# Fitting a nanobody to a winged helix-turn-helix protein

A surface that mixes charged side chains with aromatic rings poses a double problem: a binder must cover the rings while supplying partners for the polar groups it removes from water. The target here, a winged helix-turn-helix domain-containing protein from an unclassified Nocardioides, presents such a site, built from helices and loops. All structures and outcomes below come from prediction, and no binding has been measured.

Target sequence: MIEVQDVRLDPDGRRAWRGEEEITFSRKEFDLVHALIARAGDIVTREELMRDVWHASFWTSSKTIDVHLGWVRRKLGDDSRRPHLISTIRGKGLRFETR

Starting nanobody: QVQLQESGGGLVQPGGSLRLSCAASGSTSGINFMGWYRQAPGKQRELVAAISGGTDIYYADSVKGRFTISRDNAKNTVYLQMNSLKPEDTAVYYCTAEDDDTNPNYWGQGTQVTVSS

Structure prediction before any mutation:
Amino acid sequence: MIEVQDVRLDPDGRRAWRGEEEITFSRKEFDLVHALIARAGDIVTREELMRDVWHASFWTSSKTIDVHLGWVRRKLGDDSRRPHLISTIRGKGLRFETR
Amino acid sequence: QVQLQESGGGLVQPGGSLRLSCAASGSTSGINFMGWYRQAPGKQRELVAAISGGTDIYYADSVKGRFTISRDNAKNTVYLQMNSLKPEDTAVYYCTAEDDDTNPNYWGQGTQVTVSS
């Protein structure tokens, strides 16, 4: 069980919560959140995400990260313009915020 | 295991239209995300359009307003309606689906779309 802010993730059960509400993620949405929250406070690069979540070769563009992130933010209730949970760090990657 | 079969590609003049289909067969109950990538020679595969959960839809900026993705859940088929085609849309178009928690996406074999005068 991983908990950061009011987000909880159970990697073994593949379950997630925001506060008291259970959130249903697709498999890639779950894996994206898992990759970020396990390294909360750190920047995870787009290259790391494509390798670790999508298992993709360098021939595949990383735009799918942004697509899945948009859906993740909506399900978590995170503001895409001023995110409180998952930030885009321009030119570097993504970060699950600790505060 | 899931098999994806694309159809509907071909040669078309600029400004023309094509409709691609991708039928999923096999153990499809876990398929939530379906979409279309395209790959031009010497370029990365780029995500063109995707649909997830029935109503979550994405389009690449280069195709917004010209392409429409739709899904028939009863047939496990995703469609890409491509209007106002441009030479820049020339590529092999691949259907993809996401299902497995530990492995790459399912992919079709691809269908060629060629837009030239």

Numbering is sequential along each chain and follows no antibody scheme. Each mutant carries one change to the parent, the best design so far.

## N103D

What N103D produces is tighter predicted binding. The binder's Asn103, in CDR3, makes a backbone hydrogen bond to target Lys28. Aspartate keeps it, adds a salt bridge to target Arg27 and rests against His55. Pairing with this basic patch probably outweighs repulsion from the target's nearby Asp31. The mutant becomes the parent.

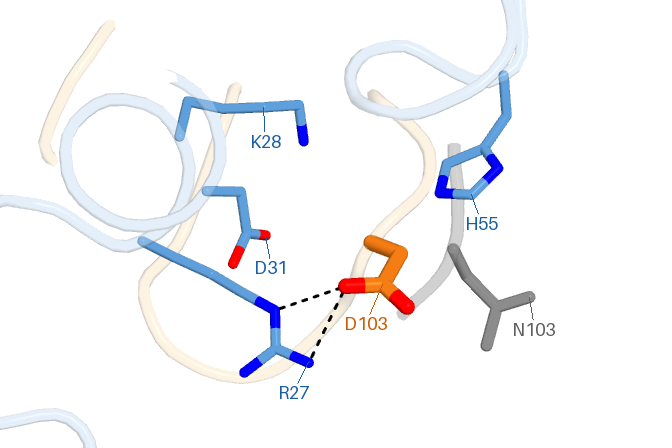
N103D beside target Arg27, Lys28, Asp31 and His55, with the old side chain gray, the new one orange and target residues blue. These views use one predicted model apiece and draw its polar contacts as dashes; the text counts only contacts that most of the models share.

## F33G

F33G is predicted to reduce affinity sharply. In the parent, Phe33 of CDR1 lies against the target's helical His68 and Trp71. With glycine, no reliable binding arrangement emerges. Removing the ring probably leaves a gap, and glycine may also loosen the loop. Phe33 stays.

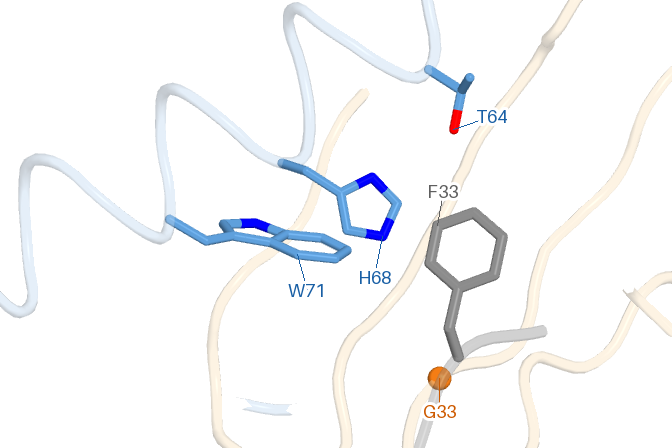
F33G with target Thr64, His68 and Trp71.

## D101W

The short forecast for D101W is much worse binding. Aspartate and tryptophan at this CDR3 position both only graze target Arg27, so the large ring finds nothing to cover. Elsewhere, binder Asp56 comes near the like charge of target Glu29. These small differences do not explain so large a loss, and the change is dropped.

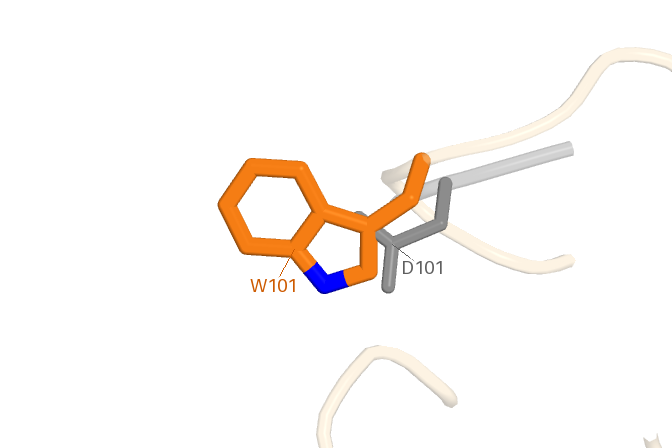
D101W, with no target residue near enough to draw.

## D103S

Following D103S, the binder is expected to hold the target less tightly. Serine preserves the contacts with target Lys28 and His55, but the salt bridge to Arg27 becomes a hydrogen bond. A new bond from binder Asp100 to that arginine's backbone does not make up the difference. Charge appears to matter here, and Asp103 remains.

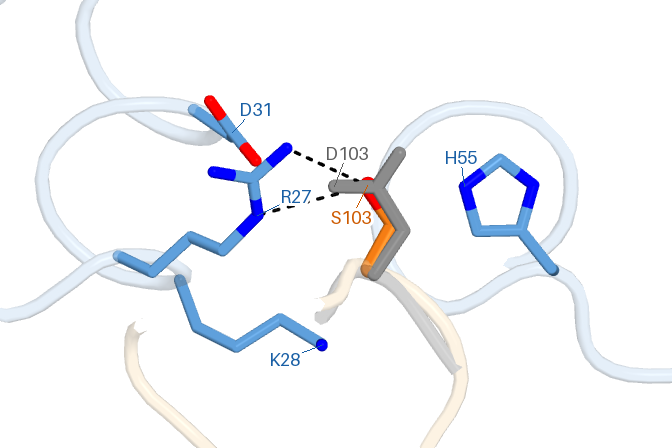
D103S with target Arg27, Lys28, Asp31 and His55.

## Y58W

Introduced into the parent, Y58W produces essentially no net change in predicted binding. Tyr58 of CDR2 leans on target Lys63 and Val67, and tryptophan does the same. Either ring seems able to cover this stretch of helix. With no clear gain, tyrosine is kept.

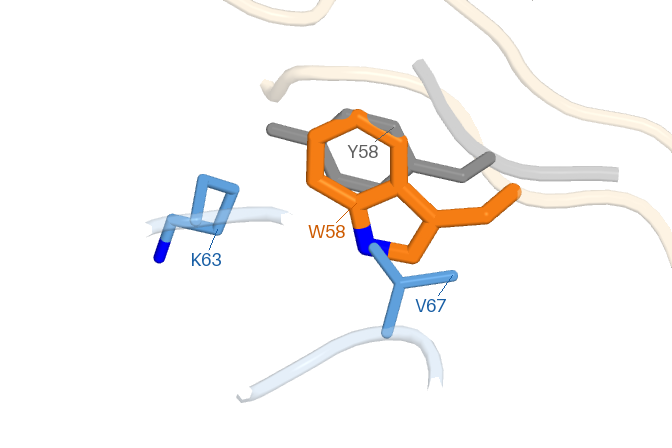
Y58W with target Lys63 and Val67.

## N105H

By the model's reckoning, N105H is a weaker binder than the parent. Asn105 in CDR3 brushes target Lys28 and Trp54, whereas histidine brushes only Trp54. Meanwhile, binder Asp103 leaves target His55 and switches its salt bridge from Arg27 to Lys28, and binder Asp56 approaches target Glu29. The cost may therefore be indirect. Asn105 stays.

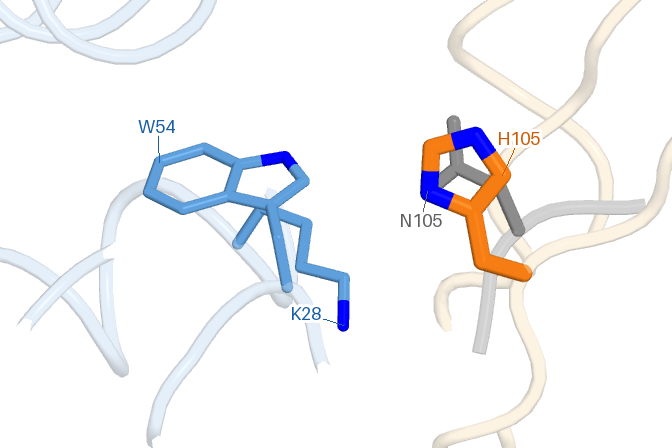
N105H with target Lys28 and Trp54.

## N32W

What N32W produces is far weaker predicted binding. Asn32 of CDR1 makes only glancing contact with target Ser26 and Arg27, yet the mutant has no dependable modelled placement on the target. There may be too little room for tryptophan, since a light contact need not mean free space. The parent stands.

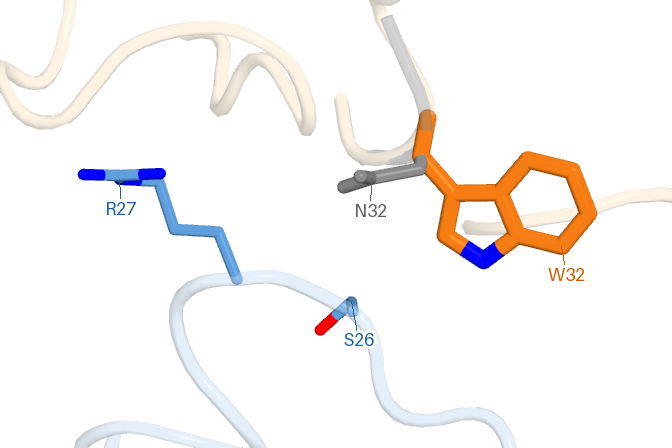
N32W with target Ser26 and Arg27.

## S52Q

In the modelled complex, S52Q is an affinity-enhancing change. Ser52 of CDR2 sits against target Trp71. The longer glutamine keeps that contact and reaches target Glu29 with a hydrogen bond, a plausible source of the gain because its amide can donate to a carboxylate.

CDR3 also adjusts. Binder Asp100 bonds to the backbone of target Arg27, while Asp103 trades its Arg27 salt bridge for one with Lys28 and hydrogen-bonds to His55. This mutant, carrying both N103D and S52Q, becomes the parent.

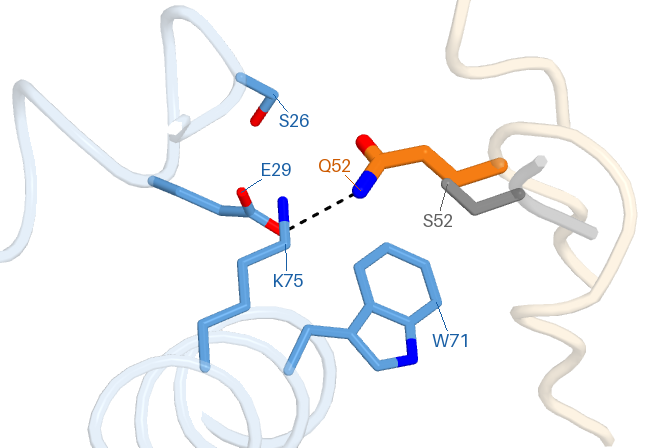
S52Q with target Ser26, Glu29, Trp71 and Lys75.

## D103V

The short forecast for D103V is worse binding. Valine retains the backbone bond to target Lys28 and still touches His55, but it can form neither the salt bridge to the lysine nor the hydrogen bond to the histidine. Relief from the like charge of target Asp31 apparently does not compensate, so aspartate is kept.

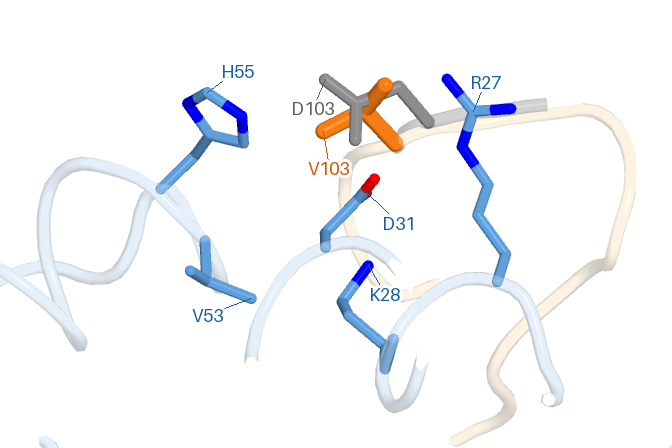
D103V with target Arg27, Lys28, Asp31, Val53 and His55.

## D56I

Following D56I, the binder is expected to hold the target far less tightly. Asp56 of CDR2 lies against target Trp71 and forms a salt bridge with Arg74, while isoleucine makes no consistent contact. Binder Ile57 now meets target Val67 and Trp71, but binder Phe33 loses Trp71 and Leu47 loses Val67. This rearrangement suggests that the charge pair helps position CDR2. Asp56 stays.

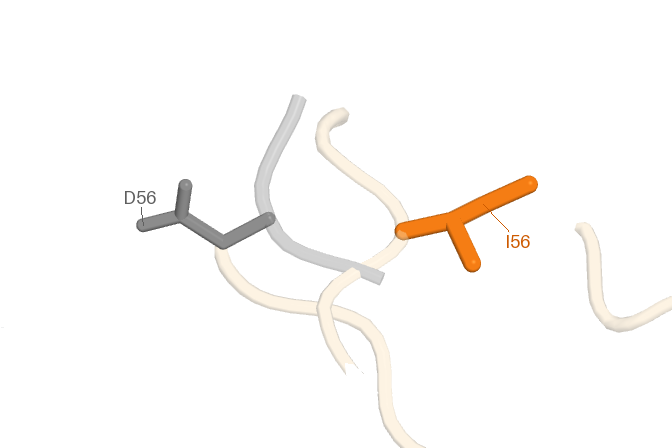
D56I, with the old binder overlaid on the new pose and no target residue near enough to draw.

## D99E

Introduced into the parent, D99E produces a large loss in predicted binding. Both acids only skim target Arg27 from CDR3. However, binder Asp100 loses its bond to that arginine's backbone and Asp103 loses its salt bridge to target Lys28, although binder Gln52 gains a bond to target Ser26. The extra methylene may disturb the loop's shape. The change is discarded.

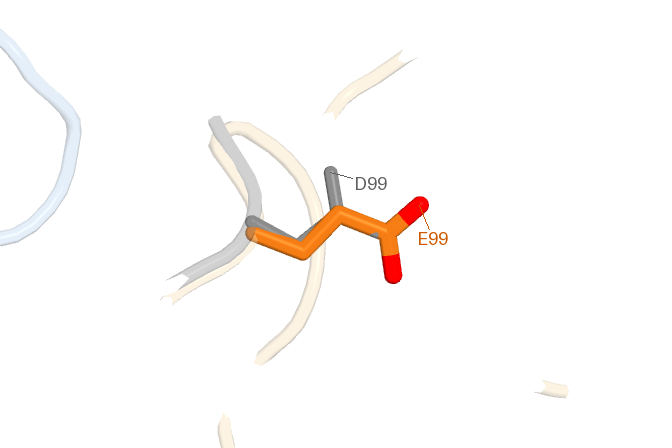
D99E, with no target residue near enough to draw.

## Q52A

By the model's reckoning, Q52A is a weaker binder than the parent. Alanine still touches target Trp71 but cannot bond to Glu29, and binder Leu47 slips off target Val67. Serine and alanine both fall short of glutamine, which supports the idea that this position benefits from length and a polar tip. Gln52 is retained.

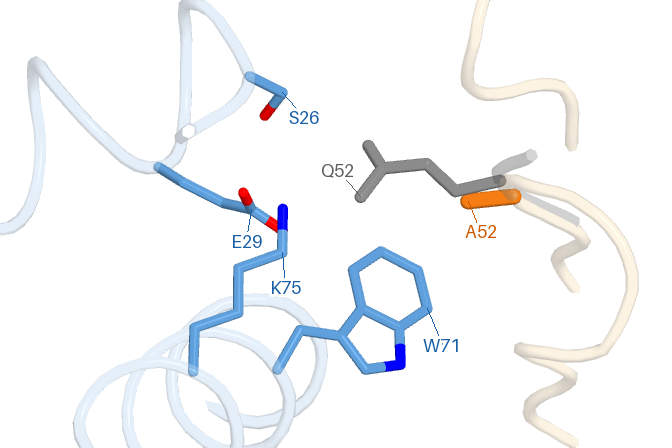
Q52A with target Ser26, Glu29, Trp71 and Lys75.

## F33L

What F33L produces is much weaker predicted binding. Leucine maintains contact with target Trp71 but loses His68. Taken with the glycine mutant, this suggests that hydrophobicity alone is insufficient and that a broad, flat ring is needed to span the target's two rings. Phe33 stays.

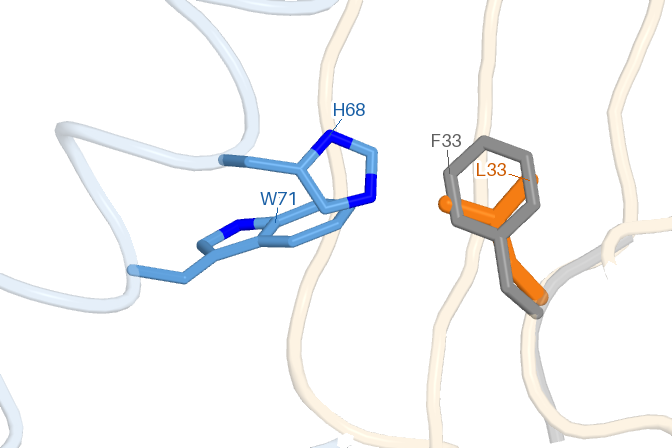
F33L with target His68 and Trp71.

## D101E

In the modelled complex, D101E is roughly affinity-neutral. Glutamate, like aspartate, scarcely meets target Arg27. Binder Asp103 moves its salt bridge from target Lys28 back to Arg27 and gives up its hydrogen bond to His55, at no evident cost. Since tryptophan fares badly at 101, the position may prefer an acid or simply dislike bulk. The parent is unchanged.

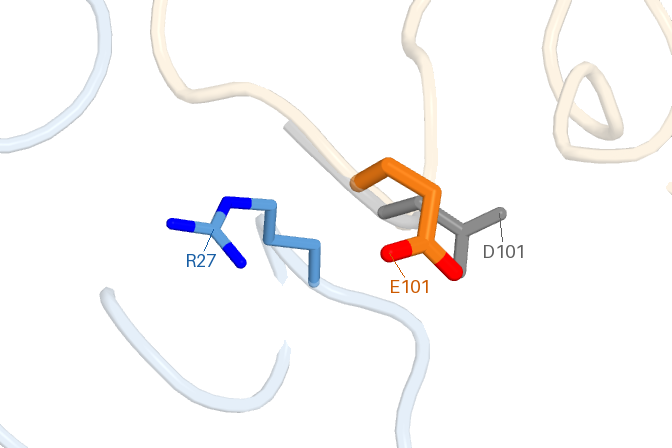
D101E with target Arg27.

## D100P

The short forecast for D100P is much worse binding. Asp100 of CDR3 hydrogen-bonds to the backbone of target Arg27. Proline rests against that arginine and bonds to it through its own backbone instead. The contacts alone do not account for the loss, which may reflect the missing charge or proline's restriction of the loop. Asp100 is kept.

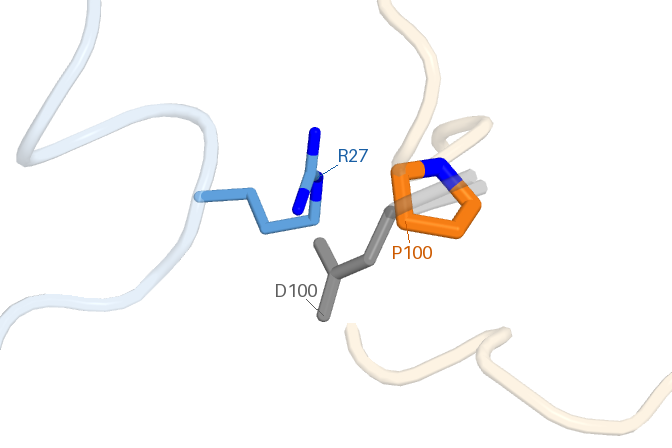
D100P with target Arg27, the old binder overlaid on the new pose.

## D103L

Following D103L, the binder is expected to hold the target far less tightly. Leucine lies against target Arg27 and keeps the backbone bond to Lys28, but loses the salt bridge and all contact with His55. Asparagine, serine, valine and leucine each trail aspartate, pointing to negative charge as the useful feature. Leucine's bulk may add a further penalty. Asp103 remains.

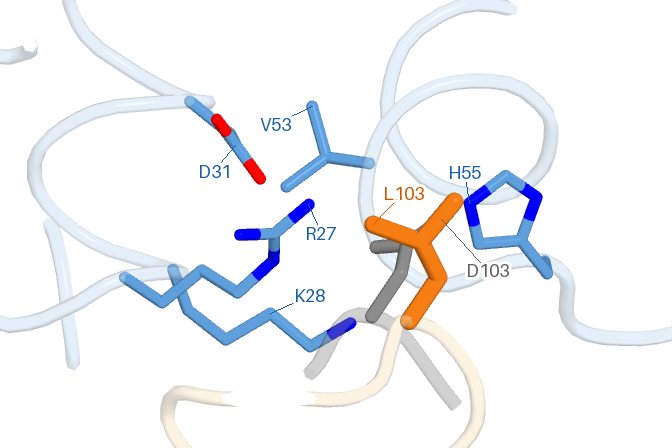
D103L with target Arg27, Lys28, Asp31, Val53 and His55.

## The final design

The best design combines N103D and S52Q. It is predicted to bind far better than the starting nanobody, with moderate confidence in the modelled interface.

Final sequence: QVQLQESGGGLVQPGGSLRLSCAASGSTSGINFMGWYRQAPGKQRELVAAIQGGTDIYYADSVKGRFTISRDNAKNTVYLQMNSLKPEDTAVYYCTAEDDDTDPNYWGQGTQVTVSS

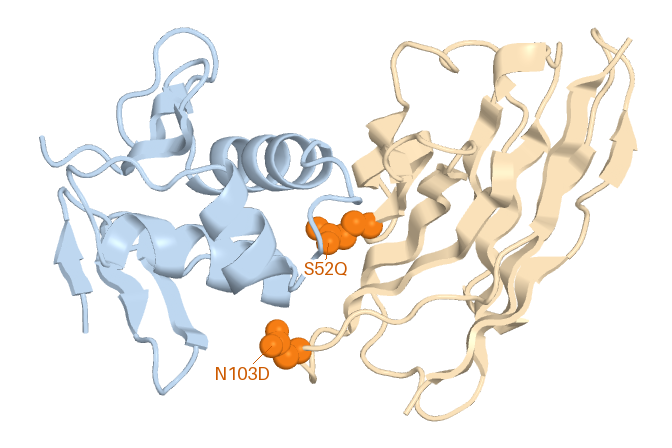
The final complex, with the target pale blue, the binder pale orange and the side chains that differ from the start as orange spheres.

## What this target wants from a binder

Along the target's helical face, the predictions favor phenylalanine at binder position 33 to span His68 and Trp71, aspartate at 56 to pair with Arg74, and glutamine at 52 to reach Glu29. At binder position 58, tyrosine and tryptophan cover target Lys63 and Val67 about equally well.

Beside the target's Arg27 and Lys28, they favor an acidic CDR3, with aspartate at 99, 100 and 103 and either acid at 101. Binder Glu98 hydrogen-bonds to target Trp54 and His68, and framework residues Tyr37, Gln44, Arg45 and Leu47 meet the target from Phe58 to Val67. None of these last five is varied, so their preferences remain unknown.

The predictions argue against shrinking the binder's Phe33, replacing Asp56 or Asp103 with hydrophobic residues, or putting proline at 100. They also discourage treating lightly contacting positions as spare room: tryptophan at 32 or 101, glutamate at 99 and histidine at 105 all weaken the computed binding.